# Side-chain swaps in a minibinder against a Rickettsia PemK/MazF toxin

The target is a type II toxin-antitoxin system PemK/MazF family toxin from an unclassified Rickettsia.

Target sequence: MQKTRPAVVLSPYKYNLKSGLALFAPITSQIKNYPFEVIIDFQQIKGAVLCDQIRSMDFKVRKANKILTLNKILINEIIYKLKLLL

Starting minibinder: MLSSAERVRRARIATIFSLEPTPADRAAAEDDASYFSPAISREERRELIRIIIRAYENGEDLQ

A model of the two together, with the target as the first chain:
């Protein structure tokens, strides 16, 4: 049943095409108030973006289906958390 | 050269996708906390973050 997991793809399209990879942060349904969580409660998605768990994936091997586009406020929060990890 | 509306449109760089877990993901975790493959190194993570931030600051129109 639970075979897919939501994730935020953050990499530019040209990067994805050139590299064959997509850069993403997973979304968990278990909110633990960890410092690098960004809370999402929007439409069918409720949980936390795990900004410290940025990963790359081979998007040709891993099936991915678009669900929705994040608003600018949430994107800015994610970028802020990512900057803290530099 | 870019209008305010075009800058706002270009700043949208994130889309939520539904990802199918790999066999390694399923073997590593039974819950949401660790549903992807083992963590990457701190230095590799920084490299990925730099790519994302550069794209965001350049206003690249992504997925």
């Amino acid at each position: 049943m639970q075979k897919t997991r939501p994730a935020v793809v953050l990499s530019p399209y040209k990067y994805n095409l050139k590299s064959g990879l997509a850069l993403f942060a997973p979304i968990t349904s278990q909110i633990k108030n960890y410092p690098f969580e960004v809370i999402i409660d929007f439409q069918q998605i409720k949980g936390a973006v795990l900004c410290d768990q940025i990963r790359s994936m081979d998007f040709k091997v891993r099936k991915a289906n678009k669900i929705l586009t994040l608003n600018k406020i949430l994107i800015n929060e994610i970028i802020y958390k990512l900057k803290l990890l530099l | 050269m870019l209008s305010s509306a075009e800058r706002v449109r270009r700043a949208r760089i994130a889309t939520i996708f539904s990802l199918e877990p790999t066999p390694a993901d399923r073997a590593a975790a039974e819950d949401d906390a660790s549903y992807f493959s083992p963590a990457i190194s701190r230095e590799e993570r920084r490299e990925l973050i730099r790519i994302i931030i550069r794209a965001y600051e350049n206003g690249e129109d992504l997925q």

All structures and binding effects here are computed predictions rather than bench measurements.

## Serine 37 to tryptophan

Swapping the binder's serine 37 to tryptophan leaves predicted binding about the same. Ser37's backbone hydrogen-bonds to target Arg55, whereas the indole lies against target Phe24 and Arg55, and binder Pro38 takes over the bond. Binder Phe36 loses target Phe24 and Pro26, so gains and losses may cancel. The starting sequence remains the working design, which changes only when a mutant beats it.

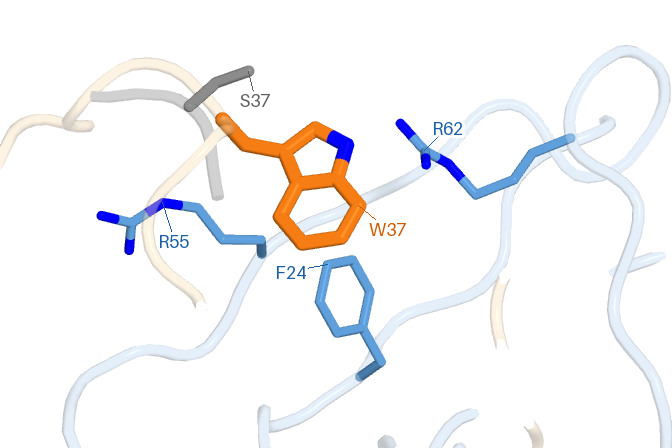
Serine 37 to tryptophan near target Phe24, Arg55 and Arg62, with the old side chain gray, the new one orange and target residues blue. Here and below, any dashes link polar atoms that lie close in one sampled model; the text goes by what most predictions agree on, which may be fewer bonds.

## Arginine 45 to asparagine

With arginine 45 to asparagine, the mutant ties the working design by the score. This position in the binder's second helix trades a hydrogen bond to the backbone of target Asp52 for one to that of Ile54, apparently an even exchange.

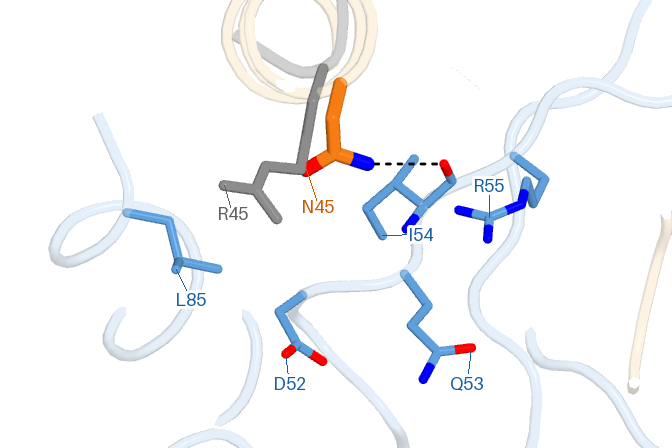
Arginine 45 to asparagine, beside target Asp52, Gln53 and Ile54.

## Aspartate 25 to glutamate

Changing aspartate 25 to glutamate makes no real difference in silico. Either acid forms a salt bridge with target Arg62, suggesting that this binder loop can accommodate an extra methylene while keeping the charges paired.

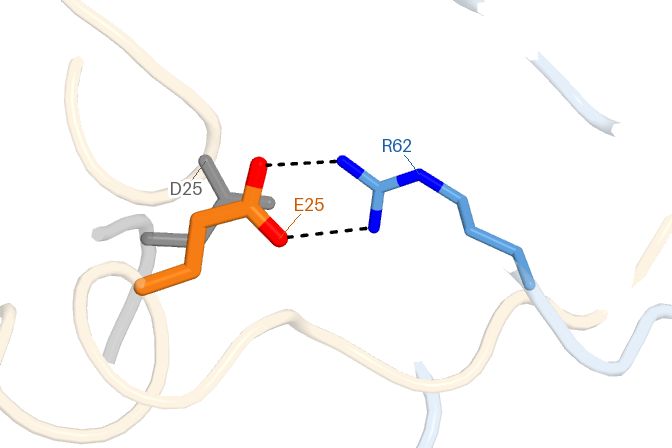
Aspartate 25 to glutamate, with target Arg62.

## Threonine 15 to valine, glutamine 63 to asparagine

Threonine 15 to valine plus glutamine 63 to asparagine gives essentially unchanged predicted binding. Valine has threonine's branched shape and preserves both the binder strand's backbone bond with target Val9 and its contact with target Lys66. The binder's terminal Gln63 only grazes the target, and Asn63 finds no lasting partner.

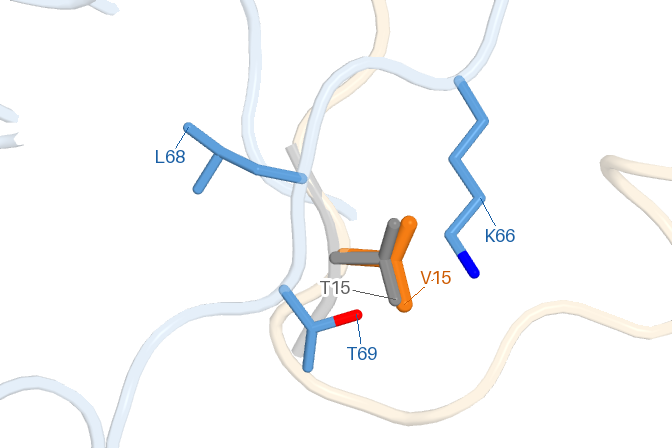
Threonine 15 to valine, near target Lys66, Leu68 and Thr69.

## Isoleucine 16 to leucine, isoleucine 53 to tryptophan

The mutant combining isoleucine 16 to leucine and isoleucine 53 to tryptophan underperforms in silico and is dropped. On the binder strand, Leu16 retains its backbone bonds but exchanges side-chain contact with target Ile67 for Val8. On the second helix, Ile53 touches target Leu82, Lys83 and Leu86, while Trp53 reaches only Lys83. Binder Glu57 also loses its salt bridge to that lysine. Either altered branching or the indole's bulk could be responsible.

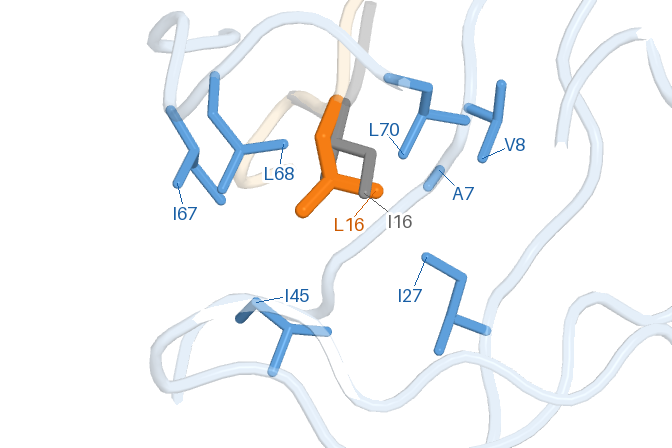
Isoleucine 16 to leucine, among target Val8, Ile27, Ile45, Ile67, Leu68 and Leu70.

## Phenylalanine 17 to leucine, glutamine 63 to arginine

Together, phenylalanine 17 to leucine and glutamine 63 to arginine are neutral by the score. Leucine reproduces the ring's contacts with target Val9, Ala64, Asn65 and Lys66 and keeps the backbone bond to Ala7, so aromaticity seems dispensable at this strand position. Binder Arg63 makes no persistent contact.

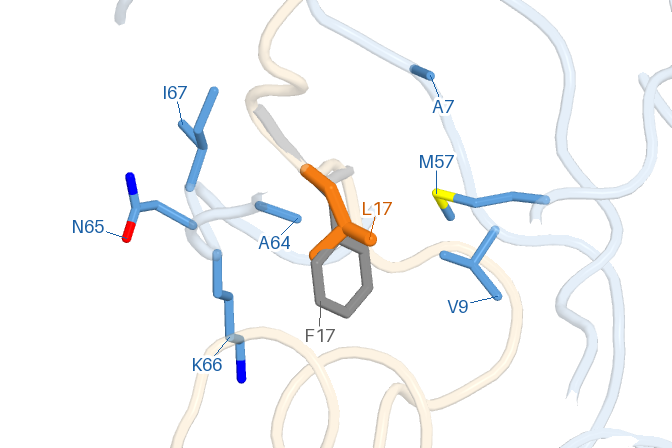
Phenylalanine 17 to leucine, with target Ala7, Val9, Ala64, Asn65 and Lys66.

## Proline 21 to glutamate

Predicted binding holds level when proline 21 goes to glutamate. The proline, in a binder loop, rests against target Lys3. Glutamate adds backbone hydrogen bonds with target Gln2 and Lys3 and a salt bridge with Arg5. However, binder Ser18 loses its bond to target Thr4, and exposed polar pairs often gain little because they must compete with water.

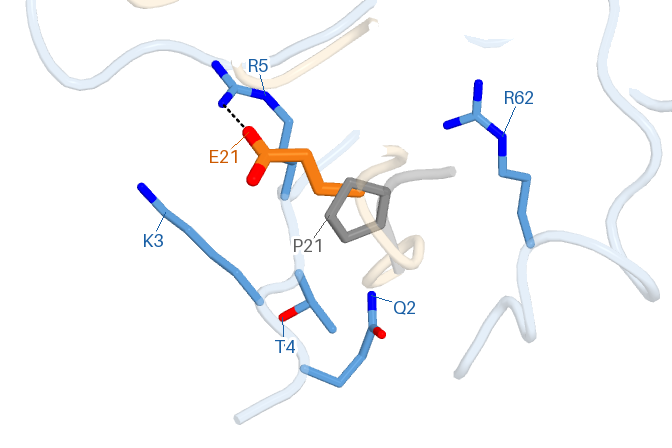
Proline 21 to glutamate, beside target Gln2, Lys3 and Arg5.

## Glutamate 20 to threonine

The glutamate 20 to threonine mutant matches the working design in silico. This loop residue gives up target Thr4 and Lys63 while still bonding through its backbone to target Arg62. The lost contacts apparently contribute little.

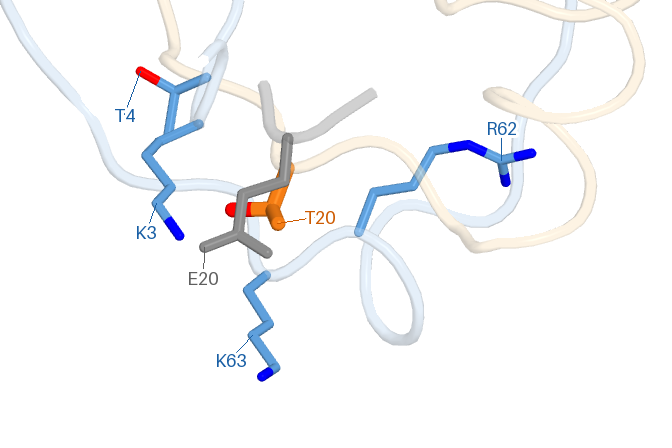
Glutamate 20 to threonine, near target Thr4, Arg62 and Lys63.

## Arginine 9 to alanine, isoleucine 53 to valine

With arginine 9 to alanine and isoleucine 53 to valine, predicted binding is stronger, and both swaps enter the working design. Arg9, in the binder's first helix, has no stable target contact. Ala9 nestles against target Tyr13 and Phe59, with its backbone bonding to target Asn16, so a small side chain may let the helix approach this aromatic patch. Binder Val53 keeps target Lys83 but loses Leu82 and Leu86. The contacts point toward position 9, though neither swap is tested alone.

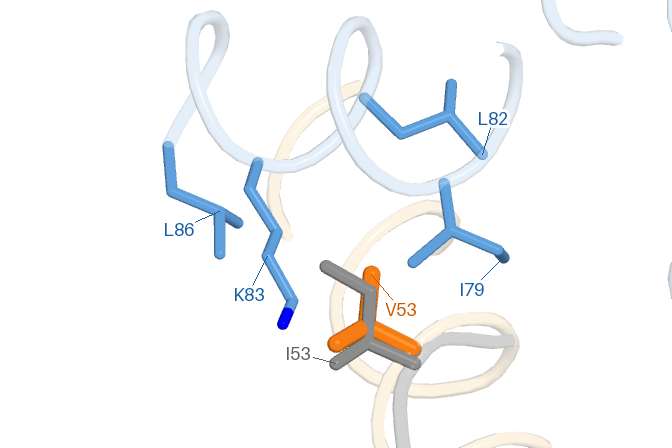
Isoleucine 53 to valine, facing target Ile79, Leu82, Lys83 and Leu86.

## Alanine 9 to aspartate, arginine 26 to leucine

Pairing alanine 9 to aspartate with arginine 26 to leucine is inferior by the score, so neither is kept. Binder Asp9 leaves the aromatic patch for target Lys72, and binder Ala5 and Val8 lose target Phe59. The cost of burying a carboxylate there could explain this. Binder Leu26 merely brushes target Arg5, where the arginine had no regular partner.

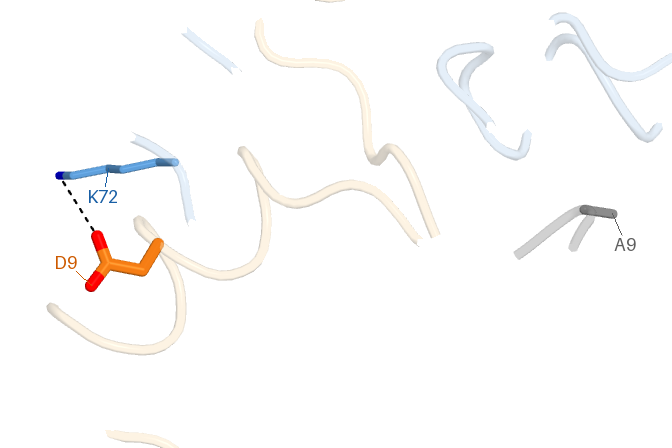
Alanine 9 to aspartate near target Lys72, with the old binder laid onto the new pose.

## Aspartate 25 to tyrosine, valine 53 to alanine

Aspartate 25 to tyrosine with valine 53 to alanine weakens predicted binding, and the working design stands. Tyrosine forfeits the salt bridge to target Arg62 and finds no replacement, while binder Leu19 also loses that arginine. Binder Ala53 still touches target Lys83. The missing charge pair is a plausible cause, but the smaller helix side chain may contribute.

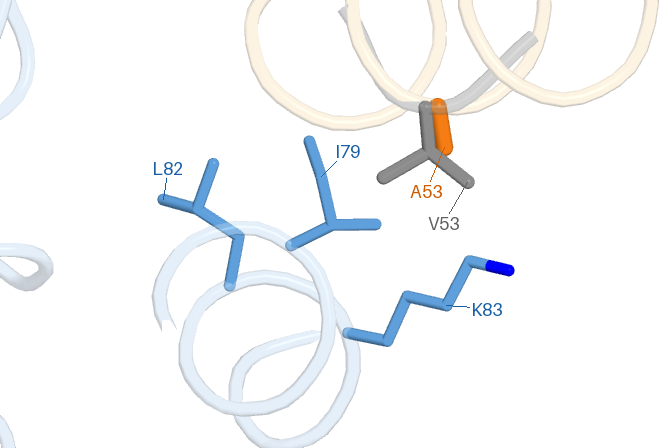
Valine 53 to alanine, with target Ile79, Leu82 and Lys83.

## Isoleucine 16 to phenylalanine, arginine 46 to phenylalanine

Carrying isoleucine 16 to phenylalanine and arginine 46 to phenylalanine, this mutant badly underperforms in silico and is discarded. The pose shifts: binder Phe16 abandons the pocket around target Ile27 and the backbone bonds with Ile67 and Leu68, landing on target Ala7, Phe24 and Met57. Binder Ile13 moves into the vacancy, suggesting that the ring does not fit there. Binder Phe46 only skims target Leu86, which Arg46 lay against.

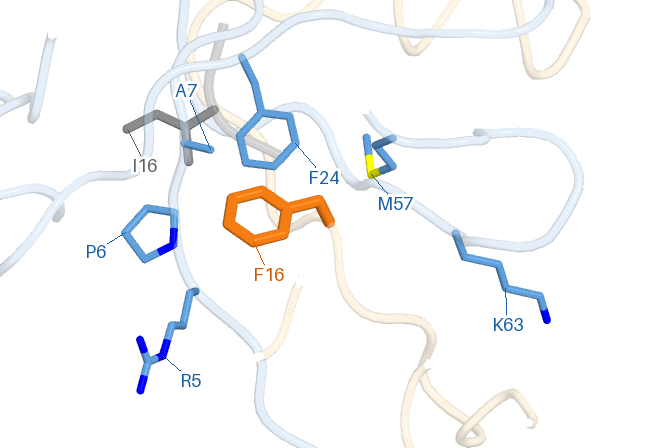
Isoleucine 16 to phenylalanine near target Ala7, Phe24 and Met57, with the old binder overlaid on the new pose.

## Leucine 19 to phenylalanine, arginine 26 to aspartate

Leucine 19 to phenylalanine plus arginine 26 to aspartate comes out even by the score and is not adopted. Like leucine, the ring contacts target Ala7, Met57, Arg62 and Ala64, and the strand's backbone bond with target Arg5 survives. This site seems to have room for a larger hydrophobe. Binder Asp26 gains a hydrogen bond to target Gln2 without evident benefit.

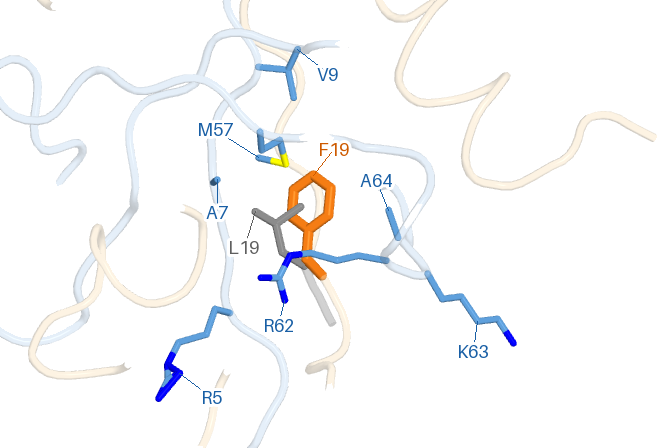
Leucine 19 to phenylalanine, among target Arg5, Ala7, Met57, Arg62 and Ala64.

## Alanine 14 to glycine

Alanine 14 to glycine outperforms the working design in silico and is carried forward. This strand residue keeps its backbone bonds with target Val9 and Leu70 but loses the methyl's contacts with target Leu70 and Ile75. Farther away, binder Tyr35 gains a hydrogen bond to target Lys3. The contacts do not clearly explain the gain, though glycine may relieve crowding.

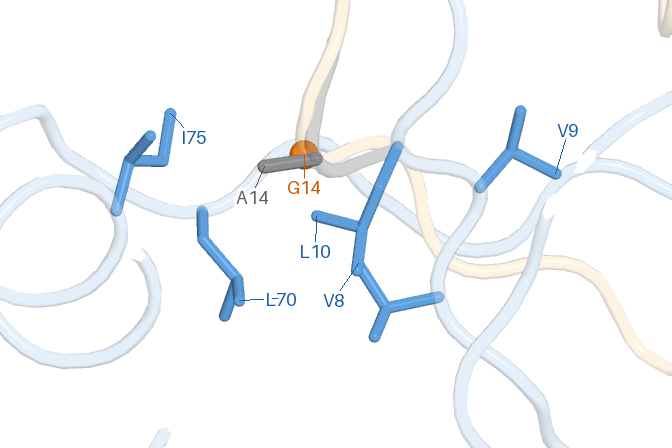
Alanine 14 to glycine, beside target Val9, Leu70 and Ile75.

## Isoleucine 52 to leucine, alanine 55 to leucine

After swapping isoleucine 52 to leucine and alanine 55 to leucine, predicted binding is much weaker, and both are rejected. Binder Ile52 spans target Leu10, Leu23, Ile54 and Leu82, but Leu52 loses Ile54 and Leu82. Binder Leu55 keeps target Pro12 and adds Tyr15. The changed shape or the added bulk may stop the second helix from seating in its hydrophobic groove.

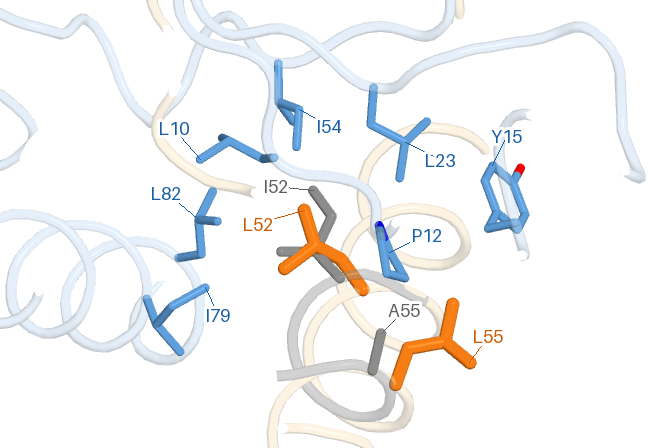
Isoleucine 52 to leucine and alanine 55 to leucine, with target Leu10, Pro12, Tyr15, Leu23, Ile54 and Leu82.

## Leucine 19 to glutamine, arginine 50 to leucine

The mutant with leucine 19 to glutamine and arginine 50 to leucine is far inferior by the score and is set aside. Binder Gln19 retains only target Arg62, losing Ala7, Phe24, Met57, Ala64 and the backbone bond with Arg5. A polar amide probably suits this greasy surface poorly. Binder Leu50 sits more firmly against target Leu86 than the arginine did, without rescuing the pair.

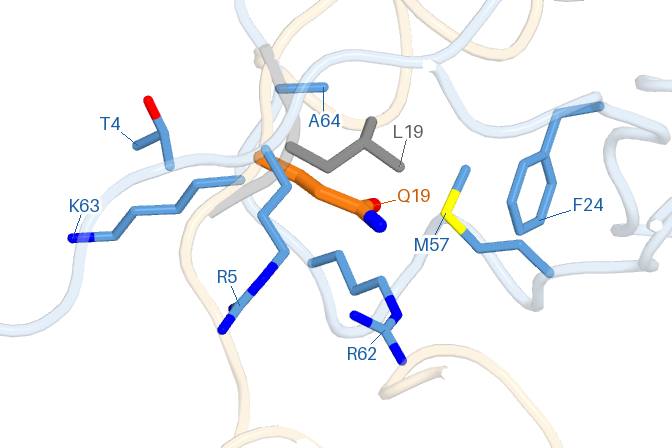
Leucine 19 to glutamine, near target Arg5, Phe24, Met57 and Arg62.

## Alanine 39 to tryptophan, isoleucine 49 to methionine

Combining alanine 39 to tryptophan with isoleucine 49 to methionine scarcely moves predicted binding, so neither stays. Binder loop position 39 only grazes target Arg55 at either size. Binder Met49 keeps target Leu82 and Leu85 and exchanges Leu86 for Asp52 and Ile54, suggesting some latitude in hydrophobic shape.

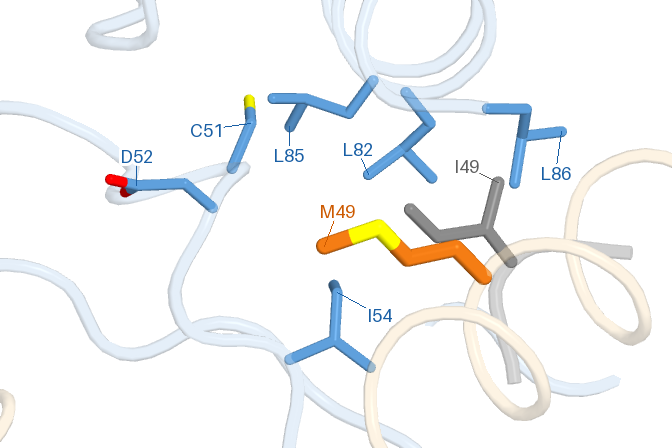
Isoleucine 49 to methionine, among target Asp52, Ile54, Leu82, Leu85 and Leu86.

## Isoleucine 13 to asparagine, isoleucine 16 to leucine

Isoleucine 13 to asparagine alongside isoleucine 16 to leucine underperforms in silico and is not kept. Binder Asn13, just before the strand, holds target Leu10 but loses Pro12. Binder Leu16 again loses side-chain contact with target Ile67. That repeat casts suspicion on leucine, although it has a companion swap each time.

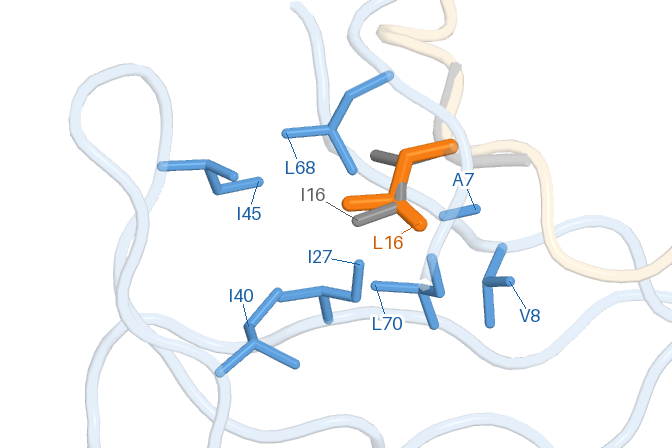
Isoleucine 16 to leucine, with target Val8, Ile27, Ile45, Leu68 and Leu70.

## Isoleucine 16 to valine, leucine 48 to tryptophan

With isoleucine 16 to valine and leucine 48 to tryptophan, the mutant is far superior by the score and becomes the working design. Binder Val16 loses target Val8 and Ile45 but keeps Ile27, Ile67, Leu68, Leu70 and its backbone bonds. Like isoleucine, it is beta-branched, which suits a strand. Binder Trp48 retains leucine's contacts with target Leu23 and Ile54 and extends across Arg55 and Ser56. The indole's broader coverage is an attractive explanation, but the swaps' effects cannot be separated.

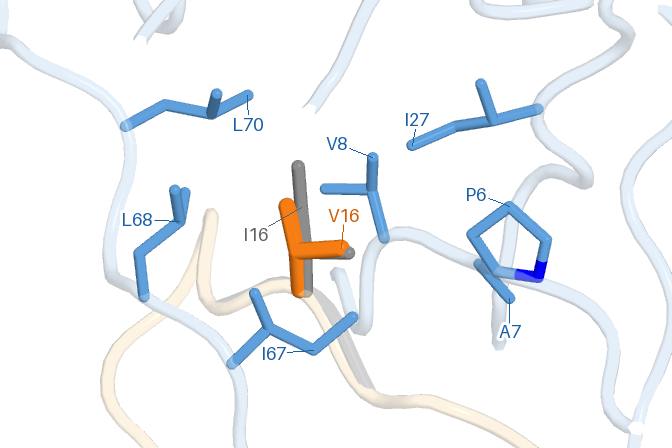
Isoleucine 16 to valine, among target Ile27, Ile67, Leu68 and Leu70.

## The resulting design

The best design overall carries arginine 9 to alanine, alanine 14 to glycine, isoleucine 16 to valine, leucine 48 to tryptophan and isoleucine 53 to valine. Its predicted binding is much stronger than the starting design's, and its interface is modelled with confidence.

Final sequence: MLSSAERVARARIGTVFSLEPTPADRAAAEDDASYFSPAISREERREWIRIIVRAYENGEDLQ

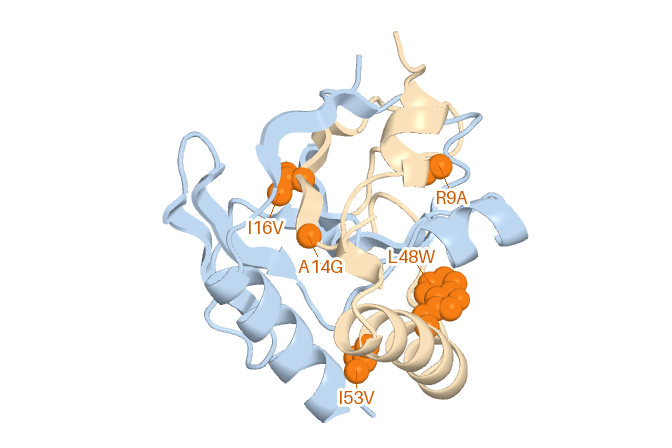
The whole final complex, with the target pale blue, the binder pale orange and side chains that differ from the start as orange spheres.

## What this target wants from a binder

The predictions favor a binder strand, residues 14 to 19, whose backbone pairs with the target's strands around Ala7 and Ile67. Glycine is preferred over alanine at 14. Position 16 appears to need a beta-branched hydrophobe, while 17 and 19 accept leucine or phenylalanine.

On the binder's second helix, they favor a hydrophobic face toward target Leu23, Ile54 and Leu82: tryptophan at 48, isoleucine or methionine at 49, isoleucine at 52, valine at 53 and alanine at 55. On the first helix, a small uncharged residue at 9 seems to suit target Tyr13 and Phe59. An acid at binder position 25 maintains the salt bridge to target Arg62.

The binder swaps to avoid, all inferred from paired changes, are aspartate at 9, leucine or phenylalanine at 16, polar amides at 13 or 19, loss of the acid at 25, tryptophan or alanine at 53, and leucines at 52 and 55 together. Extra polar contacts from the loops bring little predicted benefit, so the fit of the strand and helices deserves attention first.